The target is a DUF5678 domain-containing protein from Candidatus Bathyarchaeota, possibly just one domain of it.

Target sequence: MYVIITLHRESEIMDDSQILEILKRVEKDSRWLSENYEEIQSKYEGKIIAIKDSQIICEGNTMDEVLNKLEKKGENISFLLIESIPPKDVSFIL

Its site spans helical residues from Glu39 to Tyr44, strand residues Lys47 and Ile56 to Gly60, a loop at Asn61 and Thr62, and a helical face bearing Glu65, Asn68, Lys69, Lys72 and Lys73. The binder is an antibody Fv, with heavy and light chains each numbered sequentially.

Starting design: VH: QVQLVQSGAEVKKPGSSVKVSCKASGYTFTPQDIHWVRQAPGQGLEWMGWININSGKTQYNEKFKGRVTITADKSTSTAYMELSSLRSEDTAVYYCAREENSALYWGQGTTVTVSS VL: DIQMTQSPSSLSASVGDRVTITCKASQNVYSALAWYQQKPGKAPKSLISSASRLVSGVPSRFSGSGSGTDFTLTISSLQPEDFATYFCQQYYGTVDTFGQGTKVEIK

The predicted pose of the binder on its target:
Amino acid sequence: MYVIITLHRESEIMDDSQILEILKRVEKDSRWLSENYEEIQSKYEGKIIAIKDSQIICEGNTMDEVLNKLEKKGENISFLLIESIPPKDVSFIL
Amino acid sequence: QVQLVQSGAEVKKPGSSVKVSCKASGYTFTPQDIHWVRQAPGQGLEWMGWININSGKTQYNEKFKGRVTITADKSTSTAYMELSSLRSEDTAVYYCAREENSALYWGQGTTVTVSS
Amino acid sequence: DIQMTQSPSSLSASVGDRVTITCKASQNVYSALAWYQQKPGKAPKSLISSASRLVSGVPSRFSGSGSGTDFTLTISSLQPEDFATYFCQQYYGTVDTFGQGTKVEIK
Repeated sequence: MYVIITLHRESEIMDDSQILEILKRVEKDSRWLSENYEEIQSKYEGKIIAIKDSQIICEGNTMDEVLNKLEKKGENISFLLIESIPPKDVSFIL
Repeated sequence: QVQLVQSGAEVKKPGSSVKVSCKASGYTFTPQDIHWVRQAPGQGLEWMGWININSGKTQYNEKFKGRVTITADKSTSTAYMELSSLRSEDTAVYYCAREENSALYWGQGTTVTVSS
Repeated sequence: DIQMTQSPSSLSASVGDRVTITCKASQNVYSALAWYQQKPGKAPKSLISSASRLVSGVPSRFSGSGSGTDFTLTISSLQPEDFATYFCQQYYGTVDTFGQGTKVEIK
């Protein structure tokens, strides 16, 4: 599993309390993804998803596509968990 | 599977308004964006706008912005499109559609006929 | 707005033919391009997204190619159920736009 977290920070306009709160939200969303991973992977294998407040708010086939959609929605990508969902592999139980 | 069920056909007089509903189901782990697209008889597809059901955030095609209002009821997972000041040119099938896998998945359509 | 122009507007073909439909964007849409099939009285059905990504459940005889401004939908061996109107859609711009459609008719 490969996780891509994109954060863009302007340190002169955010204090440590605001940064910590953002990181707590991202951690909560990462845990939510982990807890629901089987169903999410089944639906989004080979895709990229953007997660906010324990919800998938955007998905696409490439990072550029997801970033474009997030921009059109007016989302601040610096505060989002963006995940590349790996394809399922065929597995054998020997 | 995304399921979208739209309200029934409407016959309207010029100058009136119409409100079409679109109930979404199967939204677990999917984006809650609903697009509205219309198709006049024998014509192509024309995008009207979208709404996110959860946030209420919208975007409109400027062609319709003065006459169209897109709203949502989060508790019922239902989106609405209201078109005012109807003209005969507004006679069309109105579709809602949900984005999944970077493609649109369409409701069954709602025929709106505007006639004198 | 980004204009989408399809060619041809209609074509006649026989079962088993290779069919090619083109779509041209008035400006760069990268790979933000989808294809739809529509039969009379029915809602459009998704075929291709991201220019070349086959939608789940769509037969492999359908393929998409291209990027930027020039895109192609190909049906490698036309089947009876493929007689329909086909639309392209760009979703790069703030306003989504569709091609005018290509009607594929039986010869």

All structures and binding effects here are computed, and none has been measured.

## Mutant 1

Problem: What does heavy S102R + light G93D do to the starting design?

Solution: Predicted affinity falls sharply. Heavy Ser102 hydrogen-bonds to target Glu65 and Lys69, and light Gly93 bonds through its backbone to target Lys72. The mutant cannot be placed reliably. Larger side chains may crowd this helix, but neither substitution can be blamed alone.

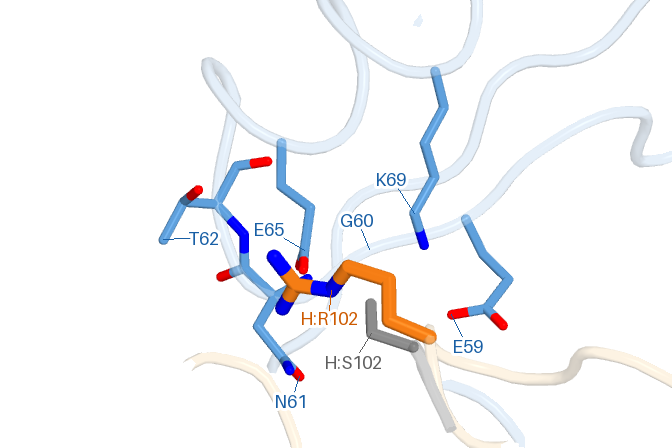
Heavy S102R overlaid on the earlier pose near target Glu65 and Lys69, with the old side chain gray, the new one orange and target residues blue. The close-ups each come from a single predicted structure, whose polar contacts are dashed; the text goes by what most predictions agree on, which may be fewer bonds.

## Mutant 2

Problem: How does light G93Q fare alone?

Solution: It comes out far behind in the prediction. No dependable pose shows what becomes of the backbone bond to target Lys72. Glutamine may be too large for this turn of the loop.

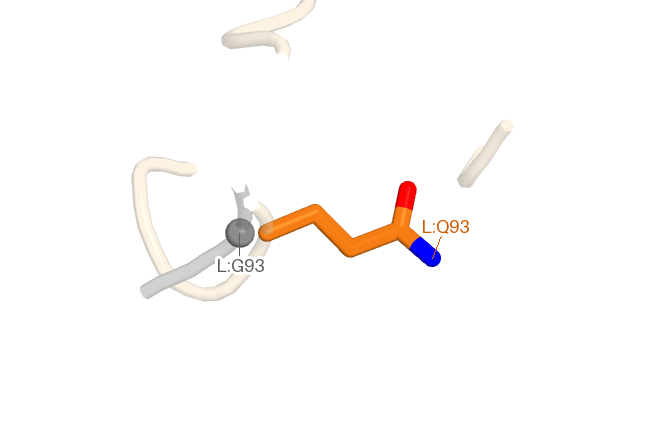
Light G93Q, with no target residue close enough to draw.

## Mutant 3

Problem: What follows from heavy N54R + light Y91N?

Solution: The pair is far inferior by the score. In the running best, heavy Asn54 hydrogen-bonds to target Gln55, while light Tyr91 lies against target Glu65 and hydrogen-bonds to it. Losing either could matter, but the mutant's placement is uncertain and the effects cannot be separated.

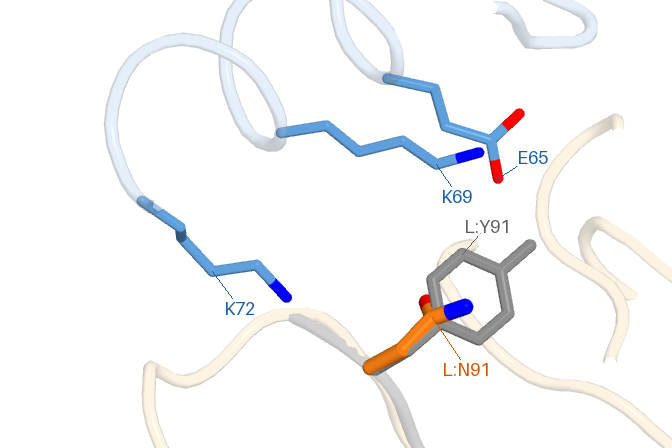
Light Y91N overlaid on the earlier pose, with target Glu65, Lys69 and Lys72.

## Mutant 4

Problem: What happens with light R53Y?

Solution: Predicted affinity rises, and this becomes the running best. Light Arg53 hydrogen-bonds to target Asn61 but sits near the positive target Lys47. Tyrosine gives up that bond and still rests against Asn61, so relief from repulsion is a likely explanation. Heavy Gln59 also gains a bond to the backbone of target Lys72.

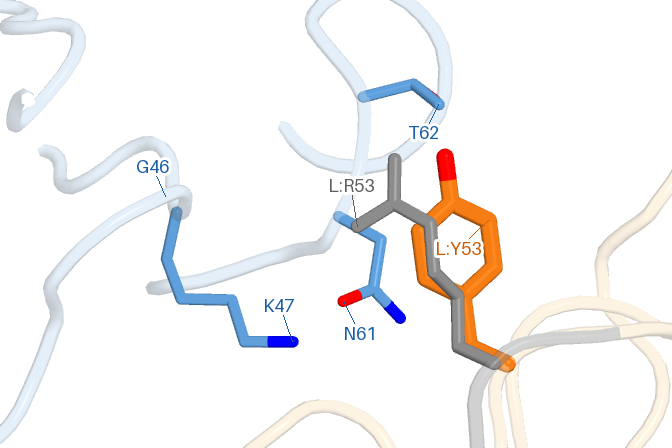
Light R53Y beside target Lys47, Asn61 and Thr62.

## Mutant 5

Problem: How does light Y91D compare?

Solution: It is far inferior by the score. Aspartate keeps the backbone bond to target Lys72 but loses tyrosine's hydrogen bond to Glu65 and its packing against Glu65 and Lys69. A negative charge near Glu65 probably adds to the cost. Heavy Ser102 loses its bond to that glutamate too.

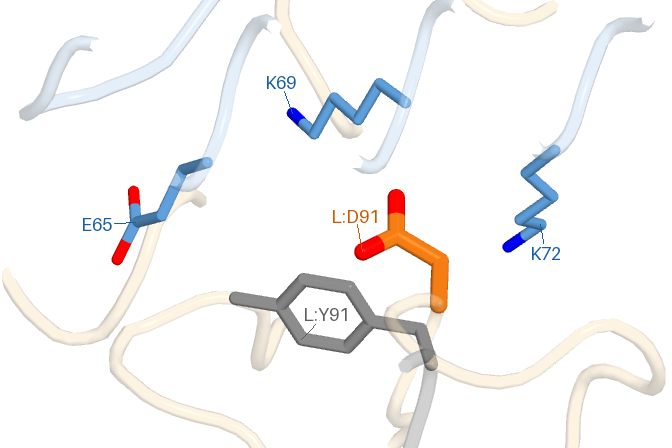
Light Y91D with target Glu65, Lys69 and Lys72.

## Mutant 6

Problem: Where does heavy F29N + light G93P land?

Solution: It lands far behind in the prediction. Heavy Phe29 nestles among target Trp32, Asn36, Glu39 and Ile40, a patch that small, polar asparagine may cover poorly. Proline could distort the light backbone that bonds to target Lys72. Without a trustworthy pose, both ideas remain guesses.

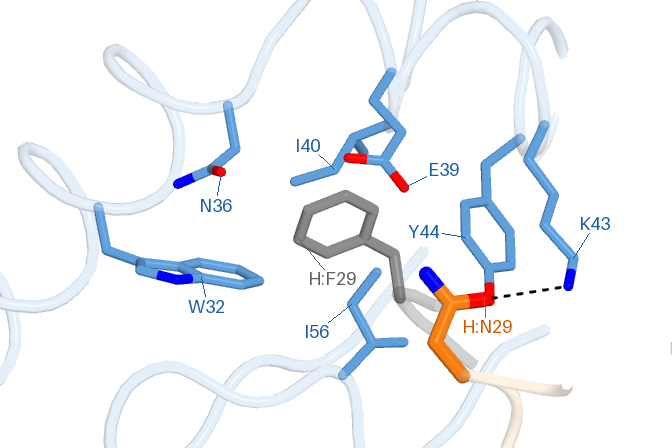
Heavy F29N with target Trp32, Asn36, Glu39 and Ile40.

## Mutant 7

Problem: What is the effect of heavy T30G + heavy N52D?

Solution: The pair is superior by the score, and both are carried forward. Heavy Asn52 has no lasting contact, whereas aspartate forms a salt bridge with target Lys73. Glycine gives up threonine's packing against target Lys43 and only grazes Tyr44 and Ile56. The salt bridge plausibly outweighs two hydrogen bonds lost elsewhere, though neither substitution is tested alone.

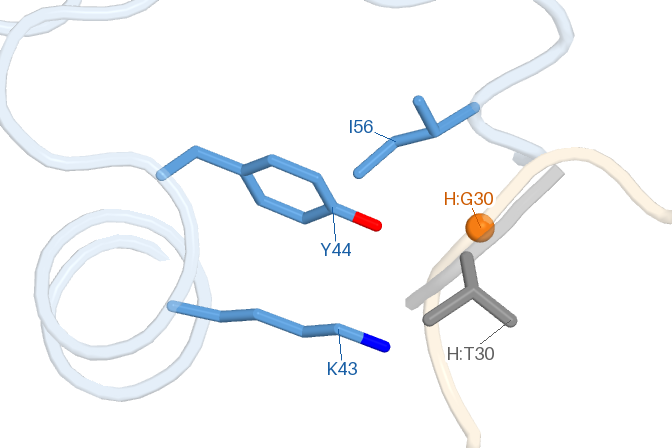
Heavy T30G near target Lys43, Tyr44 and Ile56.

## Mutant 8

Problem: What does heavy P31Y + light Y53N bring?

Solution: Predicted affinity falls. Heavy Pro31 lies along the target strand from Ile56 to Glu59, but tyrosine merely brushes target Tyr44. Light Asn53 scarcely reaches target Asn61. Both positions lose packing, so either may contribute.

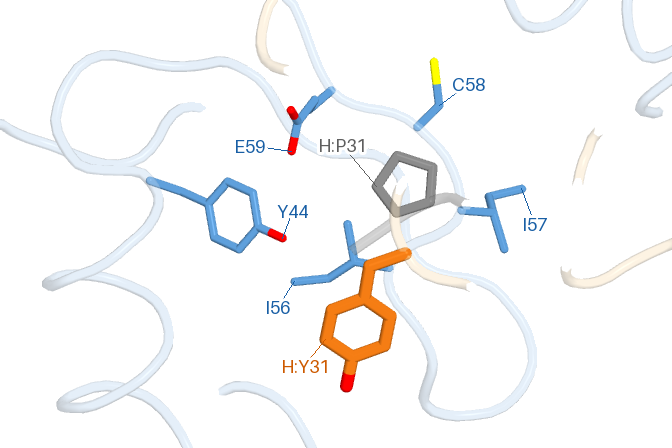
Heavy P31Y with target Tyr44 and Ile56 to Glu59.

## Mutant 9

Problem: How does light T94K affect the design?

Solution: It is about level in the prediction and is not kept. Threonine and lysine both only skim target Lys72, suggesting a peripheral position.

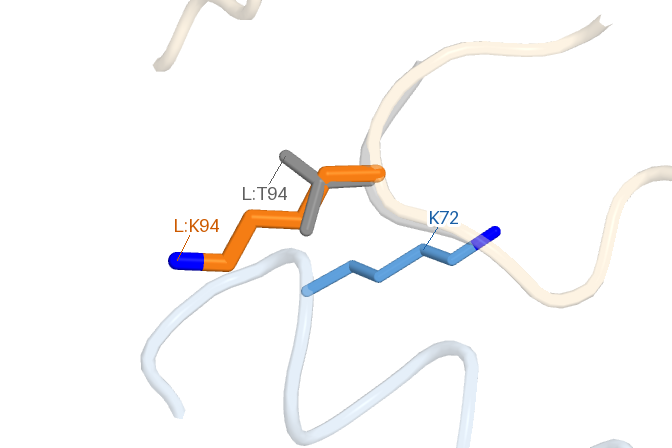
Light T94K near target Lys72.

## Mutant 10

Problem: What comes of light Y53I?

Solution: Predicted affinity holds roughly steady, so tyrosine stays. Isoleucine also packs against target Asn61. This fits the idea that an uncharged side chain with enough reach serves here, aromatic or not.

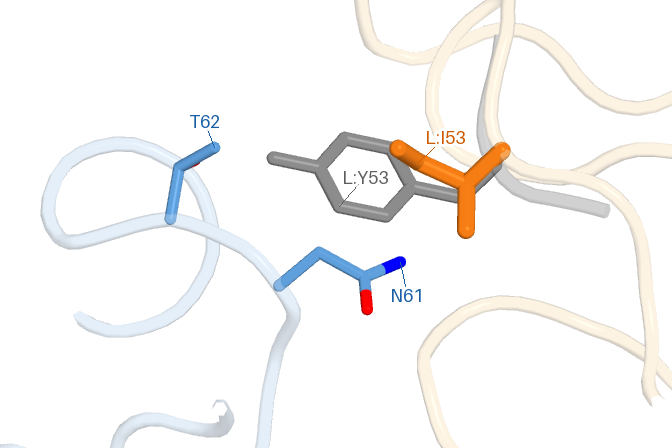
Light Y53I beside target Asn61 and Thr62.

## Mutant 11

Problem: How does heavy F29L + heavy A101 in place of asparagine, written F29L + N101A, fare?

Solution: It comes out ahead in the prediction and becomes the running best. Heavy Phe29 touches target Trp32, Asn36 and Glu39, while leucine settles against Glu39, Ile40, Tyr44 and Ile56, a largely hydrophobic patch. Heavy Ala101 keeps asparagine's backbone bond to target Glu59, adds one to Asn61 and packs against Lys47. Heavy Tyr27 also gains a bond to target Glu39. Either substitution could supply the gain.

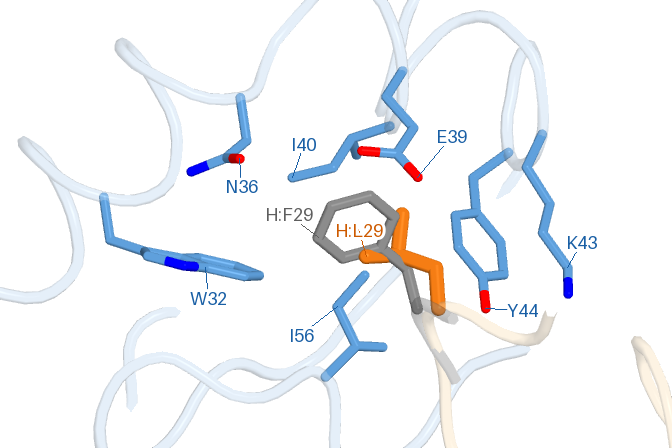
Heavy F29L among target Trp32, Glu39, Ile40, Tyr44 and Ile56.

## Mutant 12

Problem: What happens with heavy R98T + heavy S102K?

Solution: This mutant is inferior by the score. Threonine removes a positive charge near target Lys43, but lysine forfeits serine's bonds to target Glu65 and Lys69 and hardly meets Glu45 and Lys47. Both mutants with a long, positive residue at heavy 102 do poorly, hinting that serine fits better, though each carries a second substitution.

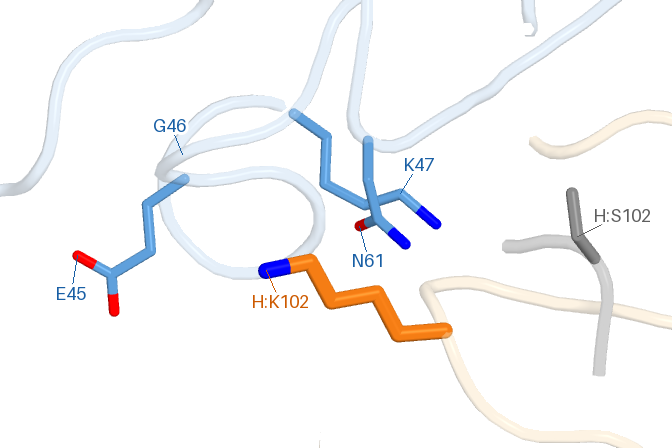
Heavy S102K near target Glu45, Lys47 and Asn61, with the old binder overlaid on the new pose.

## Mutant 13

Problem: Where does heavy A101F + light Y30N land?

Solution: It roughly ties by the score and is set aside. Phenylalanine retains alanine's contacts and adds packing against target Lys43, Tyr44 and Glu59. Light position 30 has no stable contact either way. The contacts do not explain why the extra packing brings no gain.

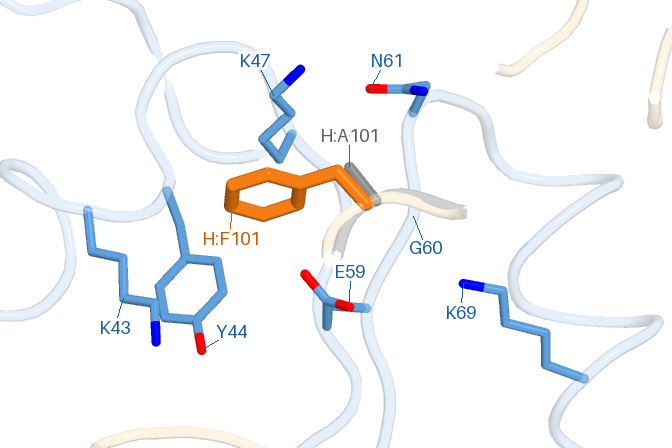
Heavy A101F with target Lys43, Tyr44, Lys47, Glu59 and Asn61.

## Mutant 14

Problem: What does light G93A do?

Solution: Predicted affinity is essentially unchanged, and glycine stays. Alanine preserves the backbone bond to target Lys72. Set beside the glutamine result, this suggests room for only a small side chain.

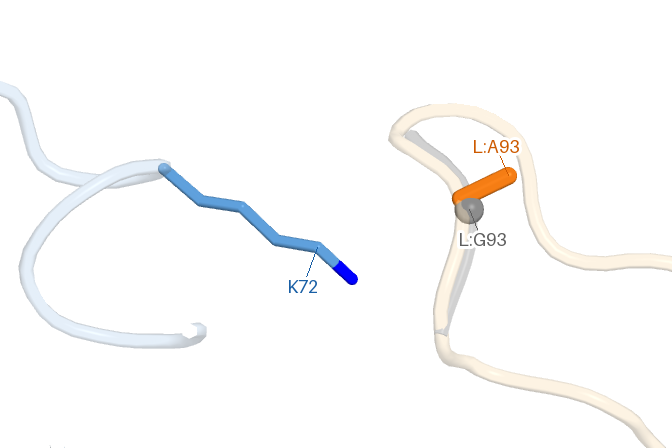
Light G93A beside target Lys72.

## Mutant 15

Problem: How does heavy K57V compare?

Solution: It finishes about even in the prediction and is not adopted. Valine leans on target Lys73 as lysine does, so the charge seems dispensable. Heavy Asp33 gains a salt bridge to target Lys69 without evident benefit.

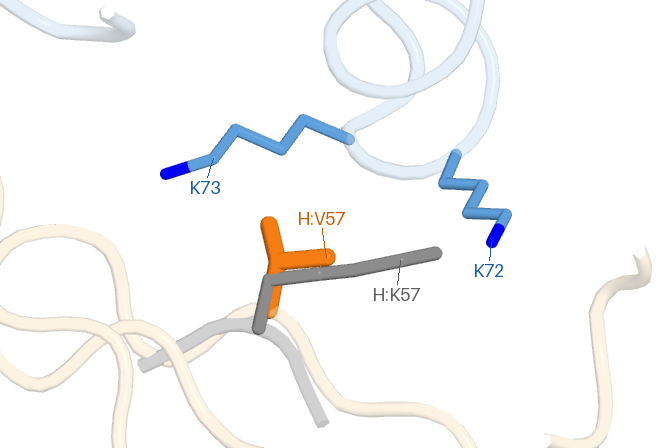
Heavy K57V near target Lys72 and Lys73.

## The final design

Mutant 11 is the overall best, far superior to the start by the score and with a confidently predicted interface. It carries heavy F29L + T30G + N52D + N101A and light R53Y.

Final design: VH: QVQLVQSGAEVKKPGSSVKVSCKASGYTLGPQDIHWVRQAPGQGLEWMGWIDINSGKTQYNEKFKGRVTITADKSTSTAYMELSSLRSEDTAVYYCAREEASALYWGQGTTVTVSS VL: DIQMTQSPSSLSASVGDRVTITCKASQNVYSALAWYQQKPGKAPKSLISSASYLVSGVPSRFSGSGSGTDFTLTISSLQPEDFATYFCQQYYGTVDTFGQGTKVEIK

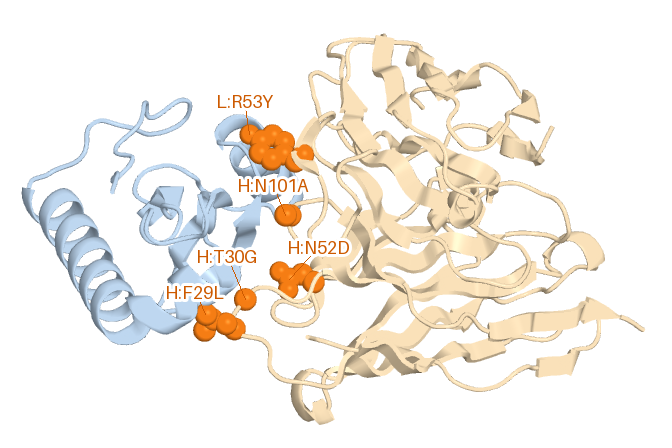
The final complex, with the target pale blue, the binder pale orange and side chains that differ from the start as orange spheres.

Against the target's lysine-rich helix, the predictions favor acidic residues: heavy Asp33 and Asp52 for target Lys73, and heavy Glu99 for target Lys69. Target Glu65 appears to prefer neutral hydroxyls, supplied by heavy Ser102 and light Ser50 and Tyr91.

Elsewhere they favor a hydrophobic residue such as leucine at heavy 29, proline at heavy 31 along the target strand, and uncharged packing from light 53 onto target Asn61. Heavy 101 bonds through its backbone and accepts alanine or phenylalanine, while light 93 does best with glycine or alanine. The predictions argue against aspartate at light 91, larger residues at light 93, arginine at light 53 near target Lys47 and, less certainly, long positive side chains at heavy 102.